Scientist: The starting design is a nanobody against an orphan protein from Pseudoalteromonas.

Target: MSNQDITALKHAFTSDKLFYDDANFPRGFSRSGNFTLLEAEILENYGAILQALHKKTVQPSNDLQTQFVKTLQGEQEPSNAFEKAWLKYLKLTTNAARFHTVFGKSKSTGSEISYGRQIEEF

Starting nanobody: EVQLVESGGGVVQPGGSLRLSCVASRIIIRLSNMAWYRQTPGNQRDWLATIRADGTTKYADSVKGRFTVSRDNAKNTVYLQMNSLRPEDTALYYCRDAPYNYWGQGTLVTVSS

Here is the predicted structure of the unmutated complex.
């Protein structure tokens, strides 16, 4: 299956929630300078289900979601646009808890900042 | 800059053992899923083992029962214990910080008589 088949990916990760991260990207993903238009579209429209799969609050319900979870667990390299966009988001937002900072203690990261009032602790 | 540095590779005879280490700097690995891969010339990297943030592990069928992944969070280090080594285990071995997709430079393991 092509890792560039965006229509199949959008179907597999269908979500009715928008995703945002005001603490890390107060002007949204597309206006941050960090993401392509496609990456921003993926995060805005699918980030909620991607985060839920990452945090294990839902189980994968199809093969593309199963592949996504395997990639996050290091069982395969990222191979499609959804995986690549989510990993990029994580790299840009998971800095203080993962890094030895001069201040010794992390500040909040994107995964610790709620989108709406439903975000779990990371 | 974030670095993962693998070590412990070398030459060993079939049936022998080696323990690989992956020391992380500038990140704290206890919050991440850490994985080991290997690569032979001309081939894609093959996944071998994962130790998840919660401490659970998973192995590729080709190494299950022979290889063990572990982590020492105090030393910011992941290990791969390799037992019952075979000539086909000869490869460059990498550690990876998934999902953040940081990779080390690799350490070479050669299994030959």
């Amino acid at each position: 299956m092509s890792n560039q088949d965006i229509t199949a990916l959008k179907h597999a990760f269908t979500s009715d929630k928008l995703f945002y991260d005001d603490a890390n990207f107060p002007r949204g993903f597309s206006r941050s300078g960090n993401f392509t238009l496609l990456e921003a579209e993926i995060l805005e429209n699918y980030g909620a289900i991607l985060q839920a799969l990452h945090k294990k609050t839902v189980q994968p319900s199809n093969d593309l979601q199963t592949q996504f979870v395997k990639t996050l667990q290091g069982e395969q390299e990222p191979s499609n646009a959804f995986e690549k966009a989510w990993l990029k988001y994580l790299k840009l937002t998971t800095n203080a808890a993962r890094f030895h900072t001069v201040f010794g203690k992390s500040k909040s990261t994107g995964s610790e900042i709620s989108y709406g009032r439903q975000i779990e602790e990371f | 800059e974030v670095q993962l540095v693998e070590s412990g590779g070398g030459v060993v005879q079939p049936g022998g053992s080696l323990r690989l280490s992956c020391v992380a700097s500038r990140i704290i690995i206890r919050l991440s899923n850490m994985a080991w891969y290997r690569q032979t010339p001309g081939n894609q990297r093959d996944w071998l083992a994962t130790i998840r943030a919660d401490g659970t592990t998973k192995y590729a069928d080709s190494v299950k029962g022979r290889f063990t992944v572990s982590r020492d969070n105090a030393k910011n280090t992941v290990y791969l214990q390799m037992n019952s080594l075979r000539p086909e285990d000869t490869a460059l071995y990498y550690c990876r910080d998934a999902p953040y997709n940081y990779w080390g430079q690799g350490t070479l393991v050669t299994v030959s008589s």

Numbering runs sequentially along each chain. How does the nanobody sit?

Colleague: Its Asn33, Tyr37, Trp47, Thr50 and Arg96 hydrogen-bond to the target's backbone between Leu72 and Gln76. Its Arg52 and Lys58 pair with target Glu75, and Arg45 with Glu77, while CDR3 rests against the helix bearing Lys91. All structures here, and all gains, losses and ties, are computed rather than measured.

Scientist: I'll name binder residues first, then their target partners. Ile27 packs on Phe99, Asn33 bonds to Leu72, and Arg52 to Gln73 and Glu75. True or false: Ile27Phe, Asn33Gly and Arg52Asn together would boost affinity.

Colleague: False; predicted affinity goes down. The pose shifts and Phe27 reaches target Arg98, but Gly33 and Asn52 lose the old bonds, which may outweigh that gain.

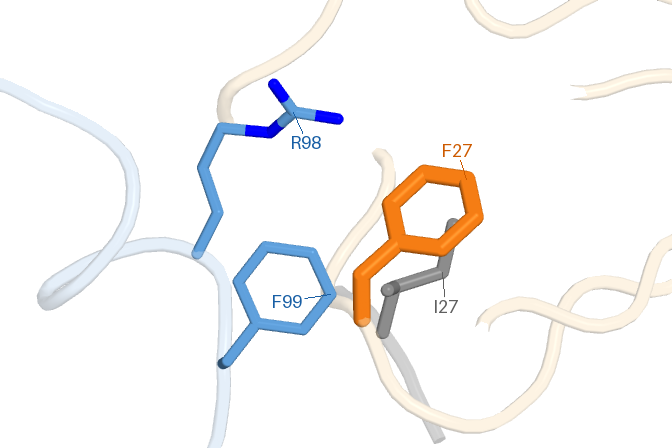
Ile27Phe by target Arg98 and Phe99, with old side chains gray, new ones orange and target residues blue. The close-ups each come from a single predicted structure, whose polar contacts are dashed; the text follows the consensus of the predictions, so the two can differ.

Scientist: Tyr100 lies against Leu90, Thr94 and Arg98. Does Tyr100Ala strengthen binding?

Colleague: No, modelled binding gets weaker. Alanine only grazes target Lys91 and Thr94, probably being too small to replace the ring.

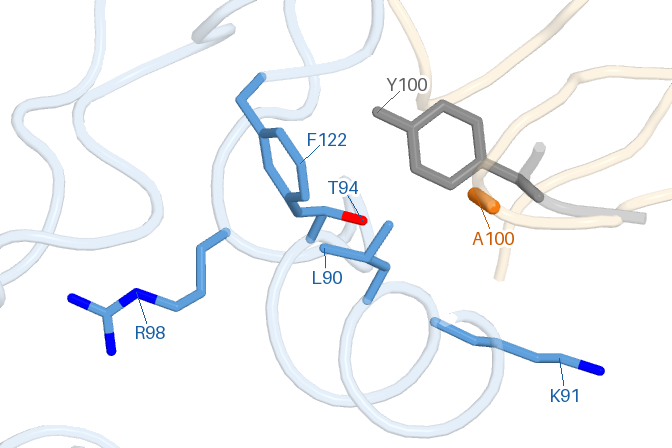
Tyr100Ala by target Leu90, Lys91, Thr94 and Arg98.

Scientist: Leu31 touches Arg98, and Arg52 holds Gln73 and Glu75. Can you tell me whether Leu31Glu with Arg52Leu improves or worsens binding?

Colleague: Improves it, by prediction, so this mutant becomes the incumbent, the design to beat. Leu52 rests on target Gln73, which gains a hydrogen bond from binder Lys58. Glu31 has no stable partner here, though a more negative binder may suit the target's nearby basic residues. Neither substitution can be credited separately.

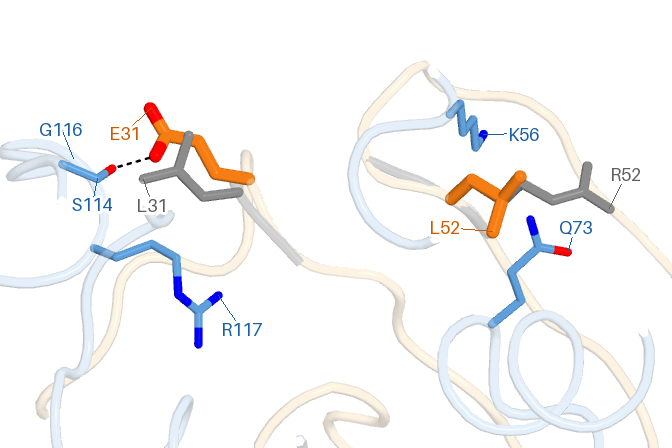
Arg52Leu and Leu31Glu, with target Lys56, Gln73 and Arg117.

Scientist: Arg30 has no lasting contact. Is binding diminished in the Arg30Asp mutant?

Colleague: No, it is predicted to be about the same. Aspartate finds no partner either, so the incumbent stays.

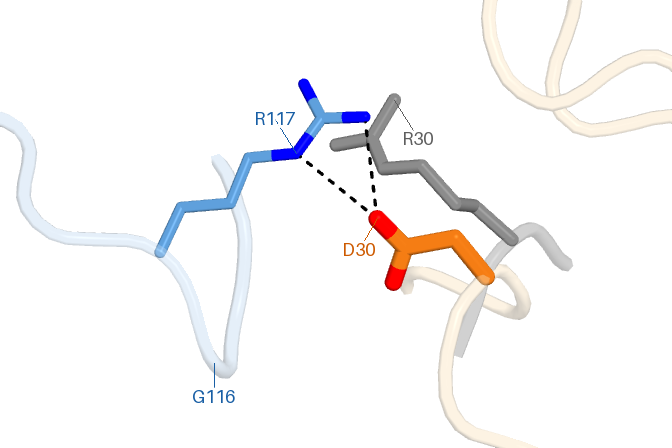
Arg30Asp by target Gly116 and Arg117.

Scientist: Arg96 bonds to the Gln76 backbone, while Ile27 and Asp97 are free. True or false: Ile27Leu, Arg96Lys and Asp97Arg would boost affinity.

Colleague: False; computed affinity falls. Lys96 pairs with target Glu77, but the pose moves, and binder Arg45 loses that partner while Tyr37 loses Gln76. The new salt bridge may merely replace an old one.

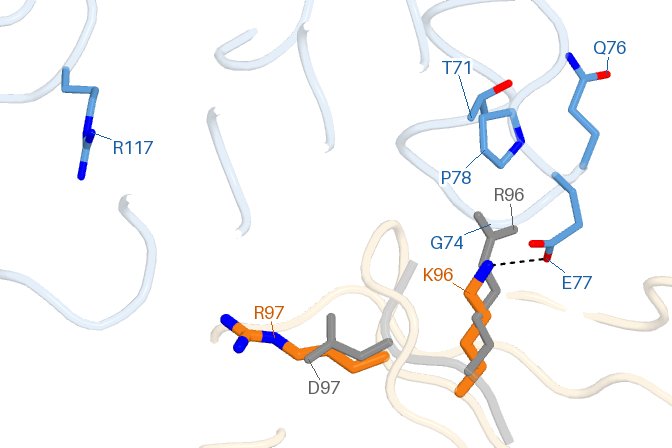
Arg96Lys and Asp97Arg by target Gly74, Gln76 and Glu77.

Scientist: Asp54 just brushes Lys56. Does Asp54Ala strengthen binding?

Colleague: No, expected binding weakens. Alanine makes no stable contact, and I infer that even a loose attraction between aspartate and lysine is useful.

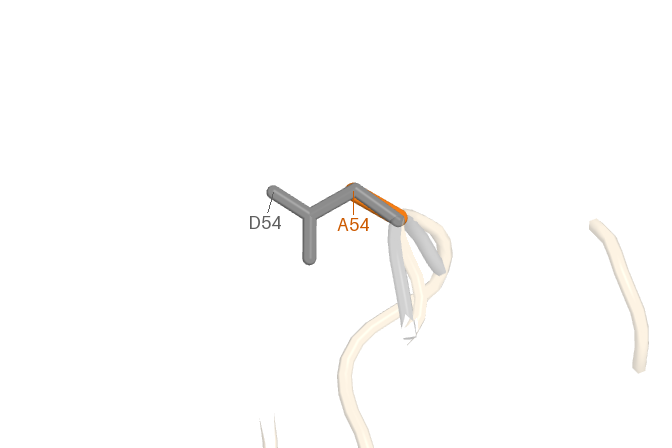
Asp54Ala, with no target residue close enough to draw.

Scientist: Asp54 is near Lys56, and Tyr102 packs on Lys91. Does Asp54Gln with Tyr102Arg improve or worsen binding?

Colleague: Worsens it, in the prediction. Gln54 has no partner, and Arg102 puts positive charge beside target Lys91. Lost attraction and added repulsion could both contribute.

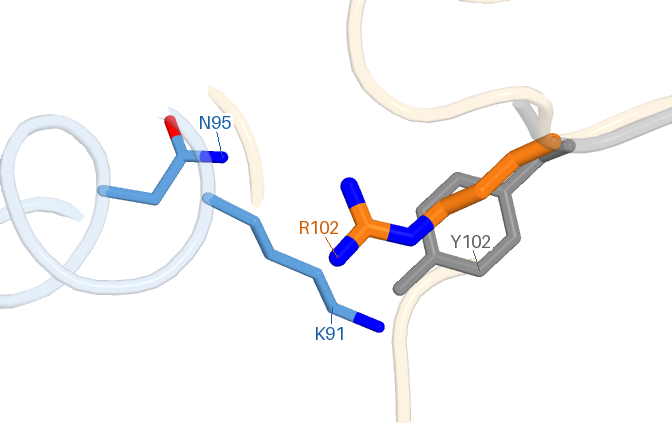
Tyr102Arg by target Lys91 and Asn95.

Scientist: Pro99 skims His54, Leu72, Leu87 and Leu90. Is binding diminished with Pro99Leu?

Colleague: No; predicted binding is enhanced, and this is the new incumbent. Leu99 packs against target His54, Leu72 and Leu90, apparently filling a largely hydrophobic patch that proline hardly reaches. The gain comes despite binder Arg45 losing its salt bridge.

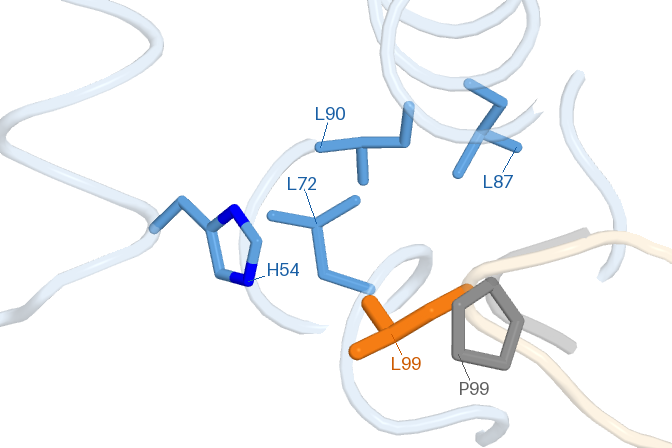
Pro99Leu among target His54, Leu72, Leu87 and Leu90.

Scientist: Asn33 and Thr50 bond to the backbone of Leu72 and Gln73, and Ala98 lies lightly against that stretch. True or false: Asn33Tyr, Thr50Tyr and Ala98Gln would boost affinity.

Colleague: False; predicted affinity drops sharply, and no reliable pose emerges. Larger side chains plausibly crowd a surface that needs to approach the target's backbone closely.

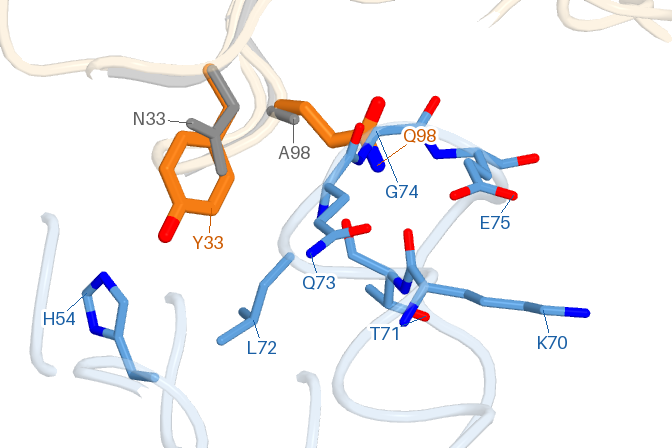
Ala98Gln and Asn33Tyr overlaid on the earlier pose, by target Leu72, Gln73 and Gly74.

Scientist: Glu31 now pairs with Arg98, Leu99 fills its patch, and Tyr100 touches Leu90 and Thr94. Do Glu31Lys, Leu99Arg and Tyr100Arg strengthen binding?

Colleague: No, modelled binding gets far weaker, without a trustworthy pose. These substitutions probably sacrifice hydrophobic packing while bringing positive charge toward target Lys91 and Arg98.

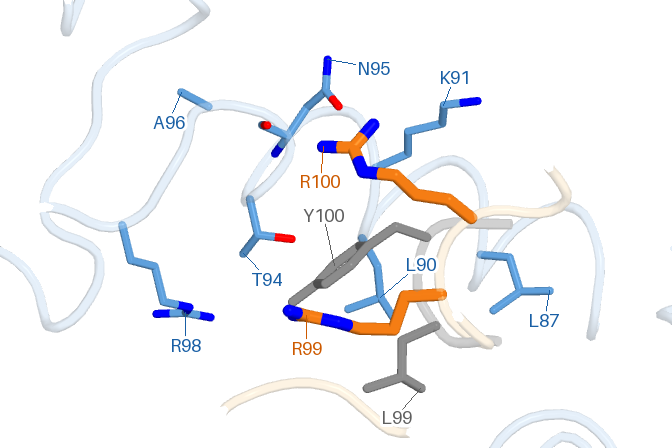
Leu99Arg and Tyr100Arg overlaid on the earlier pose, by target Leu90, Lys91 and Arg98.

Scientist: Again Glu31 starts paired with Arg98. Does Glu31Asp improve or worsen binding?

Colleague: Neither; the prediction looks neutral, and the incumbent stays. The pose shifts and Asp31 has no regular partner, suggesting that this particular salt bridge is dispensable.

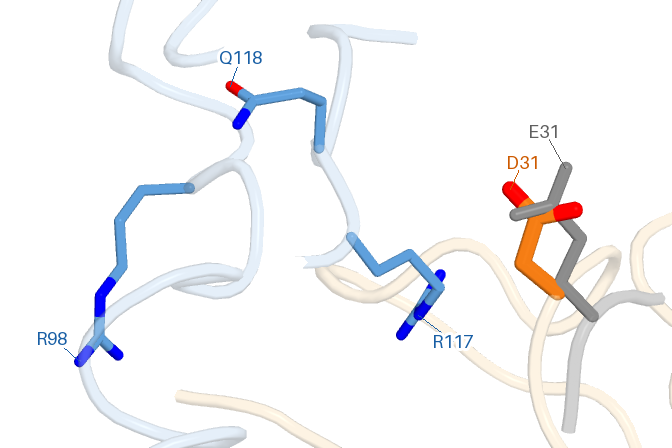
Glu31Asp by target Arg98, Arg117 and Gln118.

Scientist: Ile27 is free, Asn33 bonds to Leu72, and Asn101 grazes Lys91. Is binding diminished with Ile27Pro, Asn33Leu and Asn101Ser?

Colleague: Yes, greatly diminished in the model. Leu33 touches target Gln73, but its side chain cannot hydrogen-bond. The binder moves, and its Leu52, Asp54 and Arg96 also lose contacts. Asn33 may be an anchor, though proline could also distort CDR1.

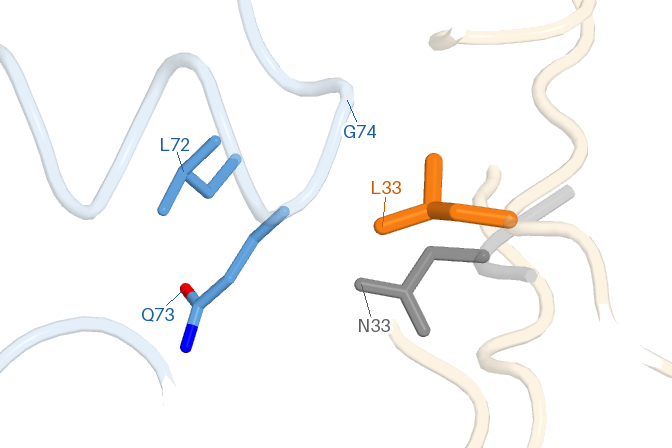
Asn33Leu by target Leu72, Gln73 and Gly74.

Scientist: Ala35 sits on Gly74, Asp54 now pairs with Lys56, and Arg96 contacts Gln76 and Glu77. True or false: Ala35Met, Asp54Thr and Arg96Ser would boost affinity.

Colleague: False; computed affinity falls steeply, and the placement is uncertain. Methionine may not fit against the target's glycine, while the other substitutions remove charges that complement their partners.

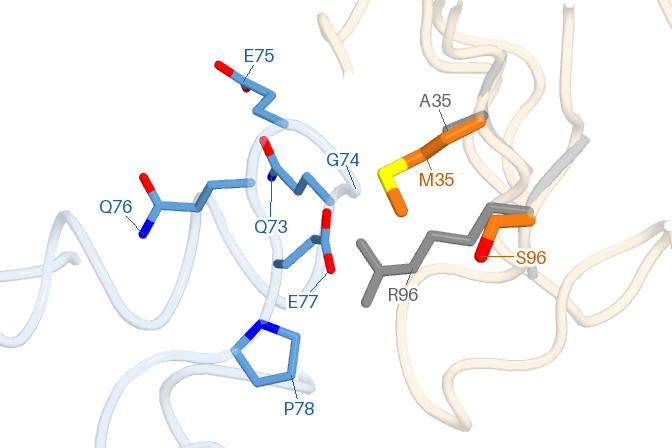
Arg96Ser and Ala35Met overlaid on the earlier pose, by target Gly74, Gln76 and Glu77.

Scientist: Ile29 and Arg30 lack stable partners, and Arg96 contacts Gln76 and Glu77. Do Ile29Thr, Arg30Asp and Arg96Tyr strengthen binding?

Colleague: Yes, they strengthen predicted binding, giving a new incumbent. Tyr96 lies on target Gly74 and Glu77, Thr29 skims Thr94, and Asp30 stays free. In the shifted pose, binder Tyr37 adds a bond to the Glu75 backbone, though Leu99 and Tyr100 give up some packing. A flat ring may suit the target's loop, but its contribution isn't isolated.

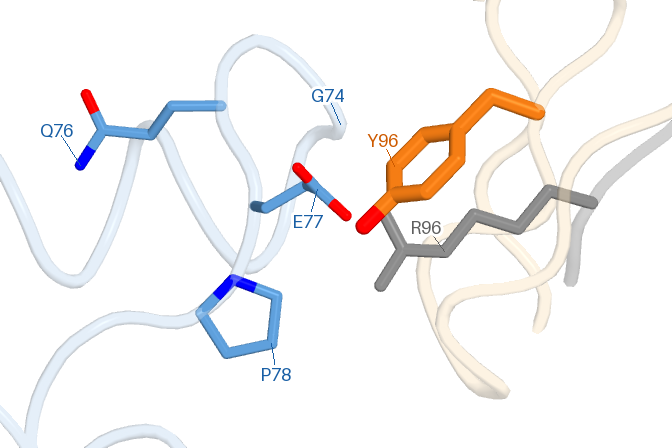
Arg96Tyr by target Gly74, Gln76, Glu77 and Pro78.

Scientist: Asp30 is unpaired, and Tyr100 now rests on Lys91. Does Asp30Tyr with Tyr100Arg improve or worsen binding?

Colleague: Worsens it, by prediction. Tyr30 stays free and Arg100 bonds to target Asn95, but the pose changes and binder Glu31, Tyr96 and Leu99 lose packing. Arginine may be unwelcome near the target's lysine.

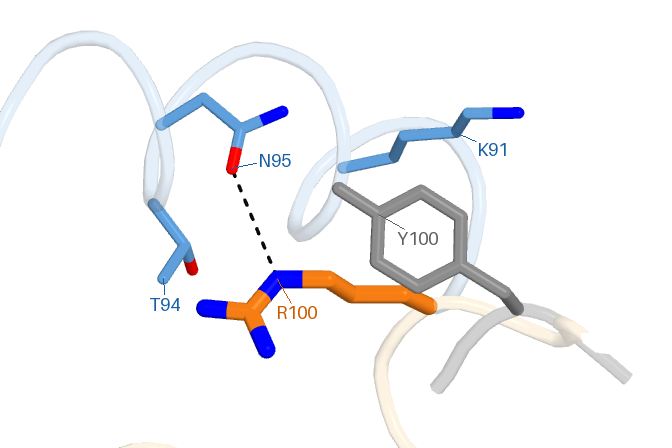
Tyr100Arg by target Lys91, Thr94 and Asn95.

Scientist: Leu52 lies on Gln73, and Leu99 now on Leu90 and Lys91. Is binding diminished with Leu52Gln and Leu99Val?

Colleague: Yes, expected binding is diminished. Gln52 keeps target Gln73 and bonds to Lys56, but binder Lys58 loses its bond to Gln73. Val99 retains only Lys91, perhaps because it is shorter.

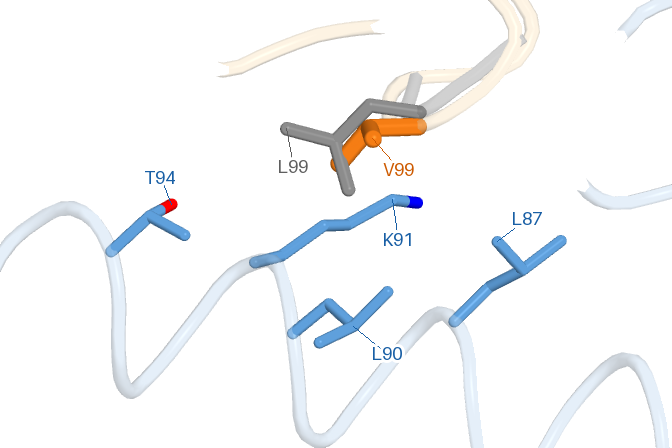
Leu99Val by target Leu87, Leu90, Lys91 and Thr94.

Scientist: Thr29 skims Thr94. True or false: Thr29Tyr would boost affinity.

Colleague: False; predicted affinity stays level, and the incumbent stands. The pose adjusts, but Tyr29 finds no lasting contact, so this position seems peripheral.

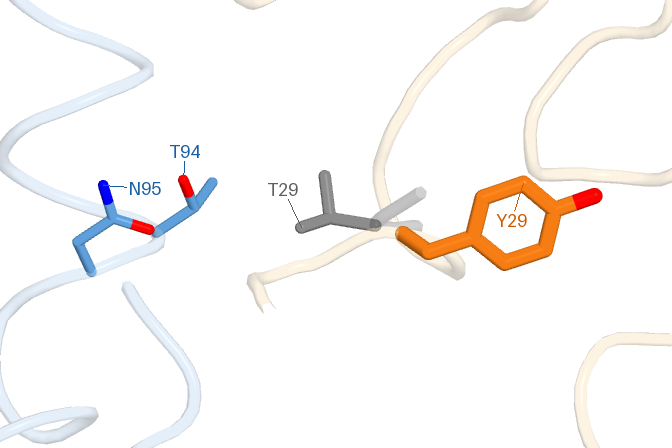
Thr29Tyr by target Thr94 and Asn95.

Scientist: Leu99 packs on Leu90 and Lys91. Does Leu99Val alone strengthen binding?

Colleague: No, modelled binding gets much weaker. Valine scarcely reaches the target's helix, the pose shifts, and binder Tyr96 loses Glu77. Leucine's reach appears important. The contacts don't clearly explain why the loss is milder alongside Leu52Gln.

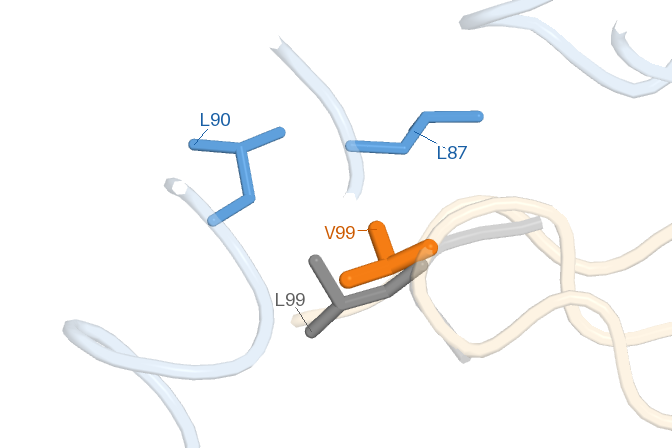
Leu99Val by target Leu87 and Leu90.

Scientist: Tyr96 covers Gly74 and Glu77, and Leu99 touches Leu90 and Lys91. Does Tyr96Lys with Leu99Gln improve or worsen binding?

Colleague: The prediction is far worse. Lys96 pairs with target Glu77 and Gln99 bonds to Thr94, in an altered pose. These polar contacts apparently cannot repay the lost packing.

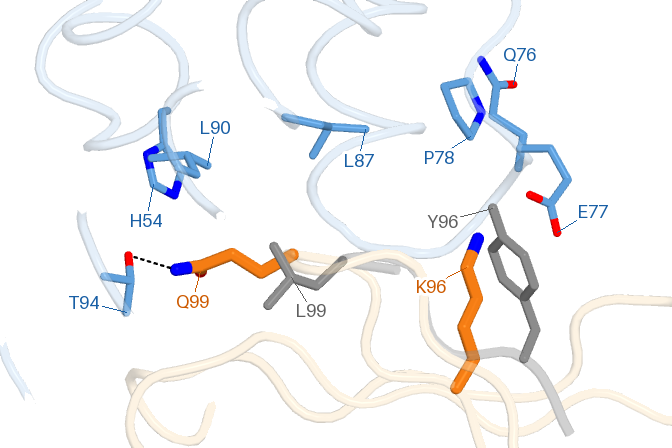
Leu99Gln and Tyr96Lys by target Glu77, Leu90 and Thr94.

Scientist: Which design comes out best?

Colleague: The incumbent carrying Ile29Thr, Arg30Asp, Leu31Glu, Arg52Leu, Arg96Tyr and Pro99Leu. Its predicted binding is far better than the start's, with a confidently modelled interface.

Final nanobody: EVQLVESGGGVVQPGGSLRLSCVASRIITDESNMAWYRQTPGNQRDWLATILADGTTKYADSVKGRFTVSRDNAKNTVYLQMNSLRPEDTALYYCYDALYNYWGQGTLVTVSS

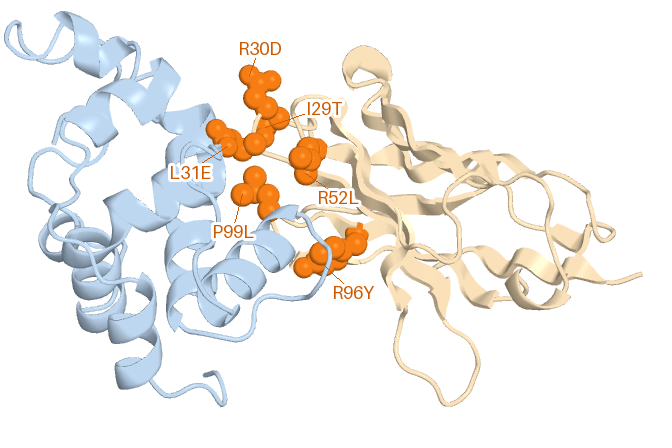
The final complex, with the target pale blue, the binder pale orange and changed side chains as orange spheres.

Scientist: So what does this target want from a binder?

Colleague: The predictions favor a close fit to the target's stretch from Leu72 to Glu77. Binder Asn33, Tyr37 and Thr50 hydrogen-bond to its backbone, small Ala35 and aromatic Tyr96 lie over Gly74, and Trp47, Leu52, Lys58 and Trp103 engage it from around the edges. Against the helix bearing target Leu90 and Lys91, they favor leucine at binder position 99 and tyrosine at 100. Acidic residues suit the basic rim: binder Asp54 pairs with target Lys56, and Glu31 ends up beside His54 and Lys55. Binder positions 29 and 30 seem tolerant.

They disfavor shorter or polar residues at 99, alanine at 100 and an uncharged 54. On the less certain evidence of combined substitutions, they also disfavor bulk at 33, 35, 50 and 98, and added positive charge near the target's Lys91.